Designing a minibinder against ribosomal protein uL18

A tyrosine on a β-strand marks the binding site on the target, large ribosomal subunit protein uL18. Around it, strands and loops present a mix of hydrophobic, polar and charged side chains to a 64-residue helical minibinder. However believable they seem, all structures and binding effects here are computed, not measured.

Target sequence: MISKPDKNKTRQRRHARVRGKISGTSERPRLNIFRSNKNIYAQLIDDVAGVTLASASTLDKDIKDPENKTAASAQVGALIAKRAVADGHKVVVFDRGGYLYHGRVAALAEAARENGLEF

Starting binder: QEHFSENLSADKADGYAEMILRFAEDANRSYEDTARFIMRENPQYTENDRRILVRMAERMAAQQ

A model of the two together, with the target as the first chain:
Amino acid sequence: MISKPDKNKTRQRRHARVRGKISGTSERPRLNIFRSNKNIYAQLIDDVAGVTLASASTLDKDIKDPENKTAASAQVGALIAKRAVADGHKVVVFDRGGYLYHGRVAALAEAARENGLEF
Amino acid sequence: QEHFSENLSADKADGYAEMILRFAEDANRSYEDTARFIMRENPQYTENDRRILVRMAERMAAQQ
Repeated sequence: MISKPDKNKTRQRRHARVRGKISGTSERPRLNIFRSNKNIYAQLIDDVAGVTLASASTLDKDIKDPENKTAASAQVGALIAKRAVADGHKVVVFDRGGYLYHGRVAALAEAARENGLEF
Repeated sequence: QEHFSENLSADKADGYAEMILRFAEDANRSYEDTARFIMRENPQYTENDRRILVRMAERMAAQQ
């Protein structure tokens, strides 16, 4: 009998390995994402201070009638970027959260770049 | 007795509890501090909503 691997545990292991290589600061905060079946969430983190500087997600009221989950993810990217820029942040380090860079994750990242974040 | 306000649907509540859990873990912060940050950005939700959401996040953490 074959047991199904827990995809979140596998993602967490990949993410932990990456976190050994990347960290956020006030000058270059870390843009992190978490993707679930229904939602995508982003936070901008200063790991030195231990604080979240900005966040956005598909739960936000500012998300406007997206056609699909990829479009919703792009709106989240635009939102987190606008909020970060308003708080004085521009250069960030992107943390994929242990996900592959395609689909919803890529749409979020590309929209964040289009709206003023550099990474 | 512990009911969400009319502004917080069950689907959104699941999402916010998940958000609290994952944001707290990734930023190495308490669920309470994470939830307070999230509620500052969402003034339509109540203190009771926040309290219930934190408990939901704690239950999710215990299950992982």

Target residues are always labelled as such, and all others belong to the binder. Each trial is compared with the template, the best design so far.

1. Does D11->E, in helix 1, leave binding intact? Prediction: Yes, essentially untouched. D11 forms a salt bridge with target K38, whereas the longer glutamate keeps the charge but finds no steady partner. The bridge therefore seems to contribute little, as is common for pairs that compete with water. The template keeps D11.

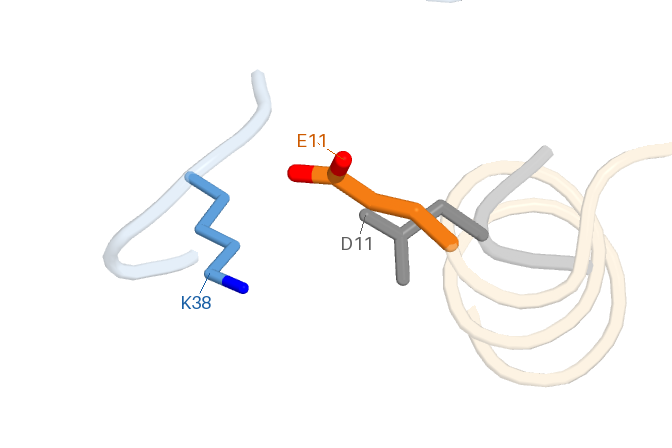
D11->E is shown beside target K38, with the old side chain gray, the new one orange and the target in blue. Each close-up shows one of several predicted models, with close polar atoms joined by dashes; some don't hold up in repeat predictions, and the text doesn't count them.

2. Does D26->S, in helix 1, weaken binding? Prediction: No, it strengthens it. D26 forms a salt bridge with target R30 and rests against target N32, but also sits near the like charge of target D95. Serine hydrogen-bonds to target R30 and N32, and the backbone hydrogen bond to target R30 survives. A small, neutral hydroxyl probably satisfies these polar partners without the repulsion. S26 enters the template.

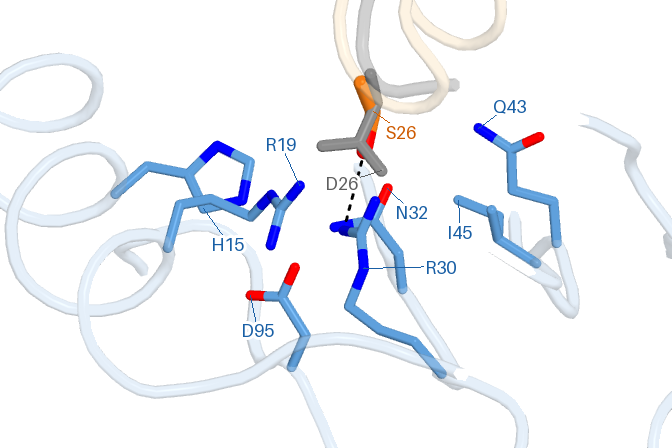
D26->S is shown among target residues including R30, N32 and D95.

3. Is binding impaired by D11->E now that S26 is present? Prediction: No, it's preserved. The salt bridge to target K38 again disappears with nothing in its place, which supports the view that it is dispensable. D11 stays.

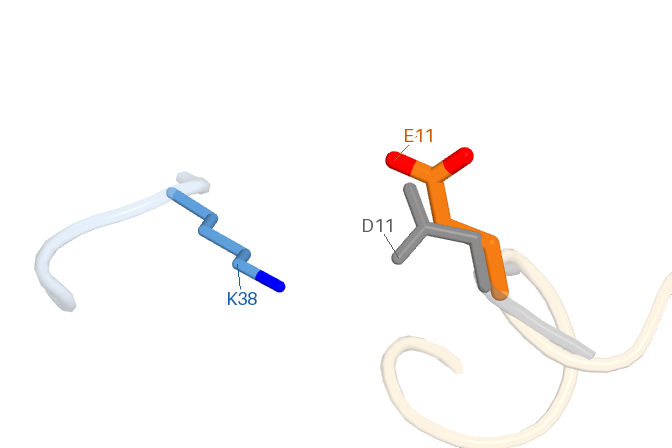
D11->E is shown next to target K38.

4. Where does the R22->K variant land relative to the template? Prediction: On par. In helix 1, R22 lies against target F34, with its charge close to that of target R11. Lysine keeps the contact with the ring and avoids the like-charge approach, to no clear benefit. The hydrocarbon stem common to both side chains may be what counts. R22 stays.

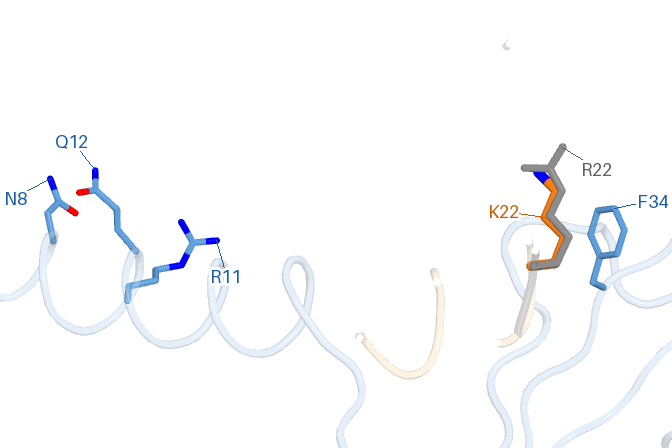
R22->K is shown with target N8, R11, Q12 and F34.

5. Is binding lost with S26->L/R29->H? Prediction: Yes, binding declines sharply. Leucine keeps the backbone bond to target R30 but cannot make serine's side-chain hydrogen bonds to target R30 and N32. In the loop after helix 1, R29 touches target G50, while histidine bonds to that glycine's backbone and meets target V51 and T52. Elsewhere, E41 gains a salt bridge with target R83, and E18 loses its bond to target S36 and its packing against target Y41. A hydrophobic residue among polar partners at position 26 is a plausible cause, though neither mutation is tested alone. Both are dropped.

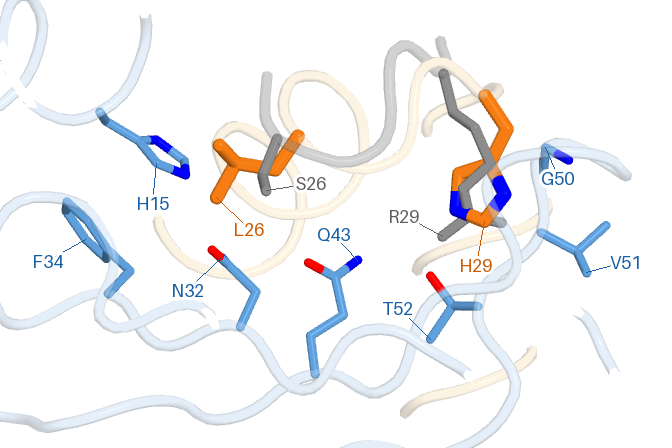
S26->L/R29->H is shown with target residues including N32, G50, V51 and T52.

6. Does R29->Q/I52->L leave binding intact? Prediction: Yes, and it improves it. Glutamine trades arginine's contact with target G50 for packing against target V51 and hydrogen bonds to the backbone and side chain of target T52. An amide can both donate and accept, which suits an exposed strand. Binder position 52, in helix 3, makes no lasting target contact before or after. The gain comes even though E18 loses its hold on target S36 and Y41. The new bonds offer an explanation, but an indirect effect of L52 cannot be excluded. Both mutations enter the template.

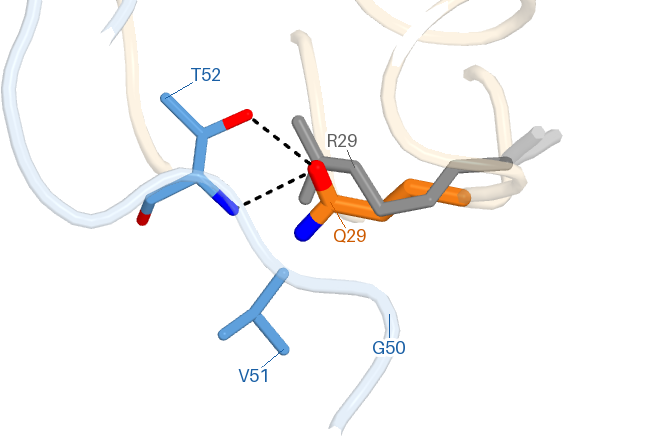
R29->Q is shown alongside target G50, V51 and T52.

7. Does F37->Y, in helix 2, weaken binding? Prediction: No, binding looks unaffected. F37 lies across target T52, L53 and A54. Tyrosine instead covers target T52 and S55 and hydrogen-bonds to that serine's backbone and side chain, while Q29 picks up target G50. The polar gains may simply offset the lost hydrophobic contact. F37 stays.

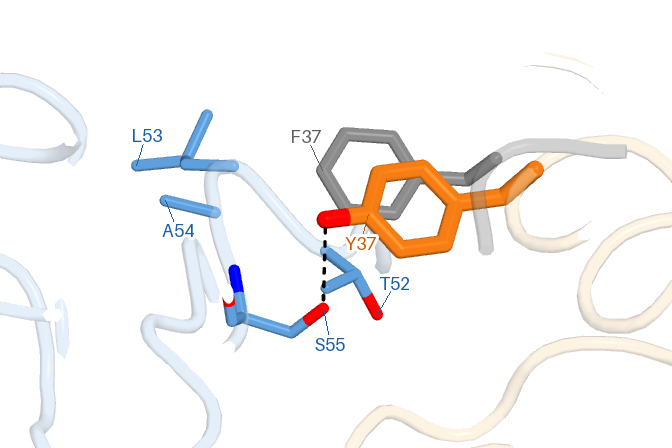
F37->Y is shown with target T52, L53, A54 and S55.

8. Is binding impaired by E18->N/S26->Y? Prediction: Yes, severely, and the binder can no longer be placed reliably on the target. In the template, E18 of helix 1 only grazes target F34, S36 and Y41, while S26 bonds to target R30 and N32. A tyrosine ring may be too large for serine's niche, echoing the leucine in trial 5, but there are no trustworthy new contacts to check and N18 may share the blame. Neither is kept.

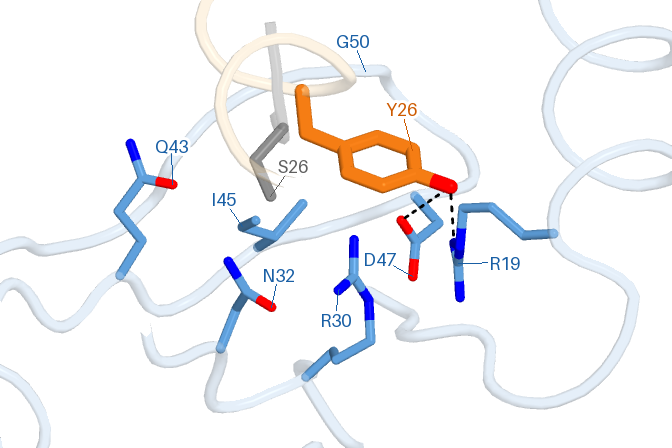
S26->Y is shown amid target residues including R30, N32, Q43 and I45.

9. Where does the E41->A variant land relative to the template? Prediction: On par. E41, in helix 2, only brushes target R83, and alanine has no stable contact at all. Although the charges are complementary, so marginal a pairing appears to add little. E41 stays.

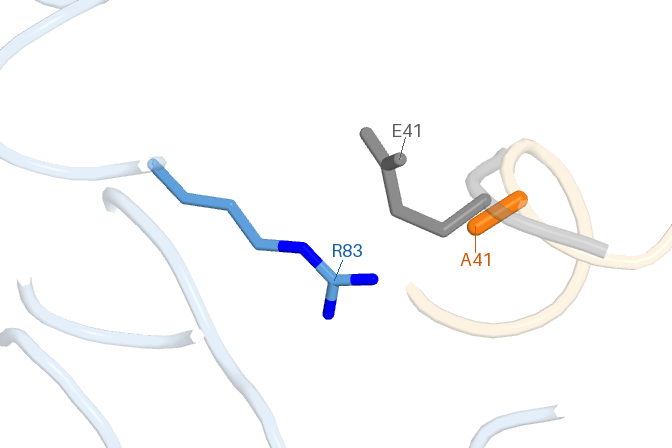
E41->A is shown near target R83.

10. Is binding lost with E18->Q/R22->M? Prediction: No, it's preserved. Like the glutamate, Q18 only skims target S36 and Y41. Methionine keeps arginine's contact with target F34 and also reaches target Y41. Together with trial 4, this suggests that position 22 can manage without a charge if a long side chain lies against the ring. The template is unchanged.

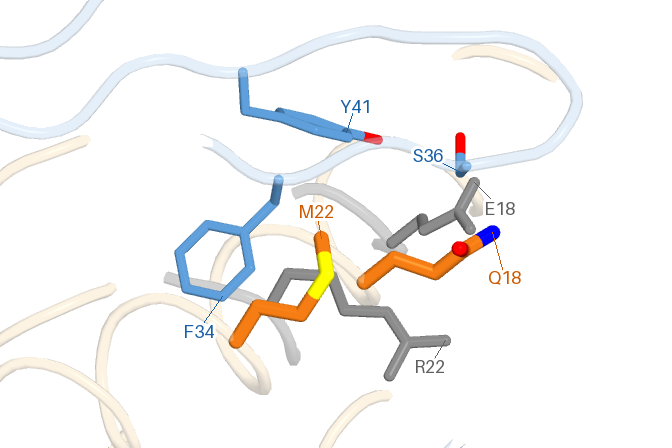
E18->Q/R22->M is shown with target F34, S36 and Y41.

11. Does K12->V/M19->V, in helix 1, leave binding intact? Prediction: No, it impairs binding greatly. K12 hydrogen-bonds to the backbone of target L59, which the valine side chain cannot do. V19 still touches target Y41, as methionine does. Elsewhere, the backbone bond from G15 to target Y41 and the bridge from D11 to target K38 vanish, while Q44 settles against target K61. Short, β-branched valines are poor helix formers and may unseat this stretch, though their separate effects are unknown. Both are dropped.

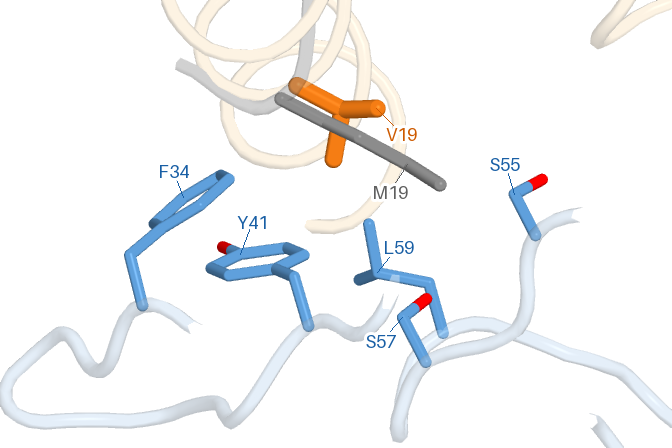
M19->V is shown with target residues including Y41, S57 and L59.

12. Does Y16->Q/A27->E, also in helix 1, weaken binding? Prediction: Yes, drastically, and no dependable model of the complex emerges. In the template, Y16 leans on target L59 and A27 tucks against target I45. Glutamine removes an aromatic surface, and glutamate brings bulk and charge to a hydrophobic contact. Either or both could account for the decline, and neither is kept.

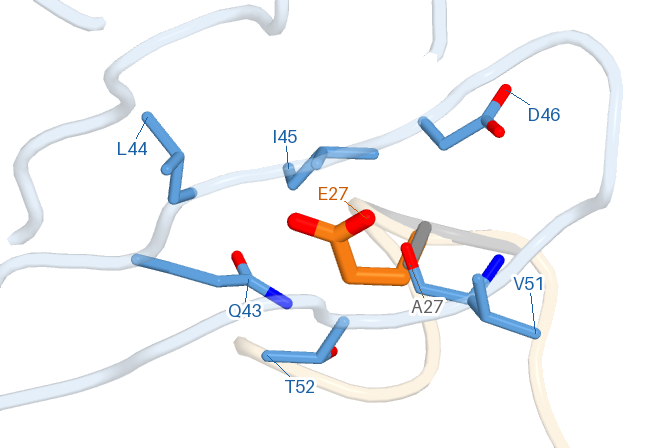
A27->E, laid onto the earlier design's pose, is shown with target residues including Q43, I45 and V51.

13. Is binding impaired by F23->M/A27->T? Prediction: No, it's preserved. F23, in helix 1, nestles against target Y41, Q43 and S55. Flexible methionine touches target F34, Q43, T52 and S55 and keeps the backbone bond to target Q43. Threonine contacts target G50 and V51 in place of target I45. Elsewhere, K12, M19 and N28 gain contacts with target L59, S57 and G50 respectively, while S26 loses its backbone bond to target R30 and Q29 its bond to the target T52 side chain. Gains and losses seem to cancel, and the template stands.

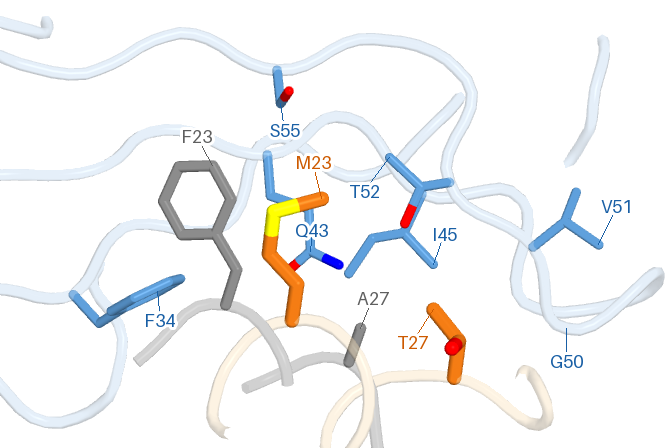
F23->M/A27->T is shown with target residues including F34, Q43, I45 and V51.

14. Where does the Q29->F/F37->Y variant land relative to the template? Prediction: Below it. F29 lies against target G50 and V51 but forfeits glutamine's hydrogen bonds to target T52. Y37 repeats its contacts from trial 7, and E18 regains its hold on target S36 and Y41. Since F37->Y alone is neutral, the decline probably traces to F29, whose ring offers the strand no polar partner. Both are dropped.

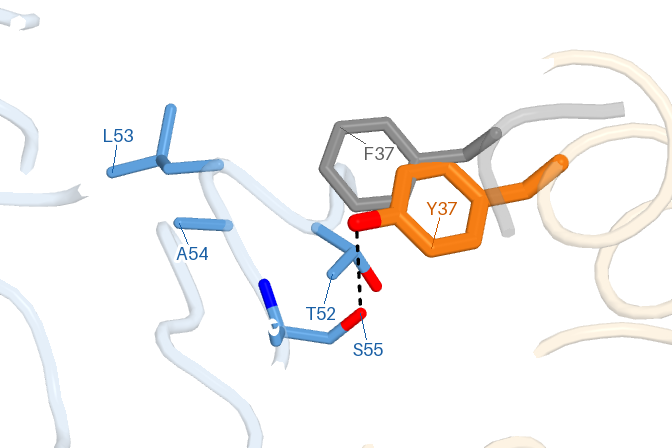
F37->Y is shown beside the target stretch from T52 to S55.

15. Is binding lost with Q29->R/F37->Q? Prediction: No, it's preserved. Arginine returns to target G50, giving up the bonds to target T52. Q37 sacrifices the ring's packing but bonds to the backbone of target T52. That bond may compensate, hinting that this threonine can be engaged from either position. The template is unchanged.

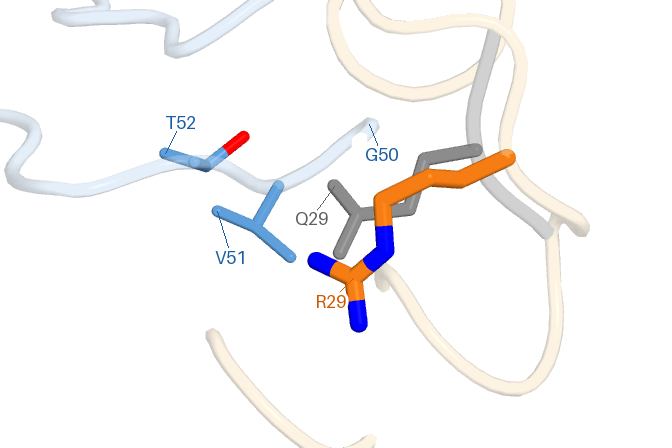
Q29->R is shown with target G50, V51 and T52.

16. Does F23->T/Q44->W leave binding intact? Prediction: No, it impairs binding badly. Threonine bonds to target Q43 and touches target Q43 and T52, but lacks phenylalanine's reach to target Y41 and S55 and the backbone bond to target Q43. In the loop after helix 2, tryptophan turns a glancing contact with target K61 into real packing. The binder shifts on the target, with M19 meeting target S57 and E41 meeting target R83. Given that methionine is tolerated at position 23, threonine may be too small, although the bulky W44 could also drive the shift. Neither is kept.

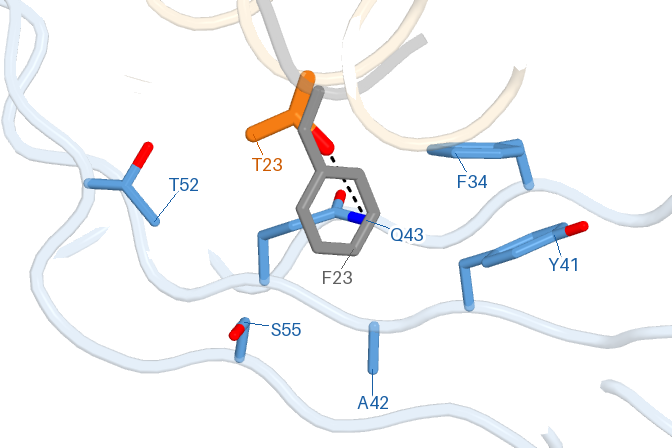
F23->T is shown with target residues including Y41, Q43, T52 and S55.

17. Does E41->Y weaken binding? Prediction: No, binding looks unaffected. Where glutamate hardly reaches target R83, the binder's new tyrosine rests against target S55 and R83, and M19 gains contact with target S57. The contacts do not explain why this extra packing brings no benefit. E41 stays.

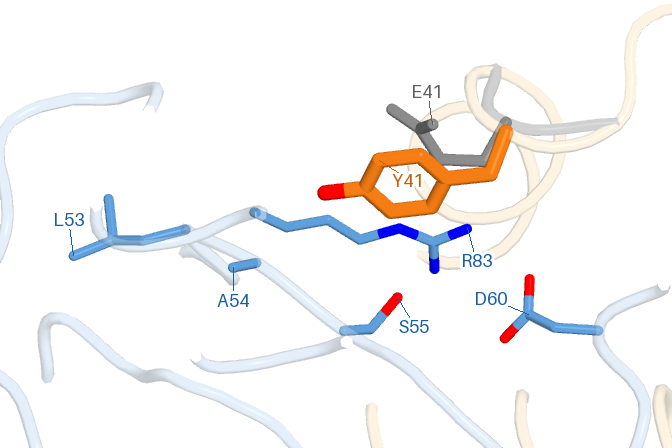
E41->Y is shown with target residues including S55 and R83.

The best design overall is the template from trial 6, carrying D26->S/R29->Q/I52->L. It is predicted to bind better than the starting binder, and its interface is modelled with confidence.

Final binder: QEHFSENLSADKADGYAEMILRFAESANQSYEDTARFIMRENPQYTENDRRLLVRMAERMAAQQ

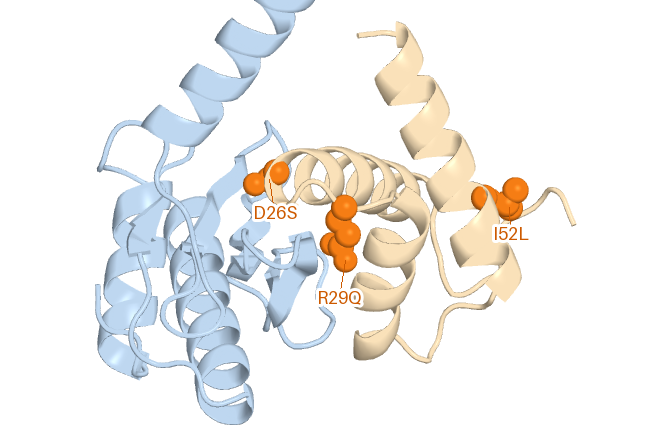
The final complex is shown with the target pale blue, the binder pale orange and the side chains that differ from the start as orange spheres.

Against this target, the predictions favor an interface carried by helix 1, with support from the following loop and from F37. Position 26 does best with a small, neutral hydrogen-bonding side chain facing target R30 and N32. Position 29 suits an amide that bonds to target T52. Position 23 appears to need a large hydrophobic residue, phenylalanine or methionine, over target Q43 and S55, and position 27 a small, uncharged one. K12, Y16 and M19, which meet target L59 and Y41, look worth keeping, although the evidence comes from paired mutations. Positions 11, 22, 37 and 41 tolerate the replacements tried.

The predictions disfavor variants with bulk at position 26, an aromatic ring at 29, a short side chain at 23, a negative charge at 27 or valines at 12 and 19, each likewise judged within a pair. They tend to reward chemistry matched to the target's strands more than contact added for its own sake.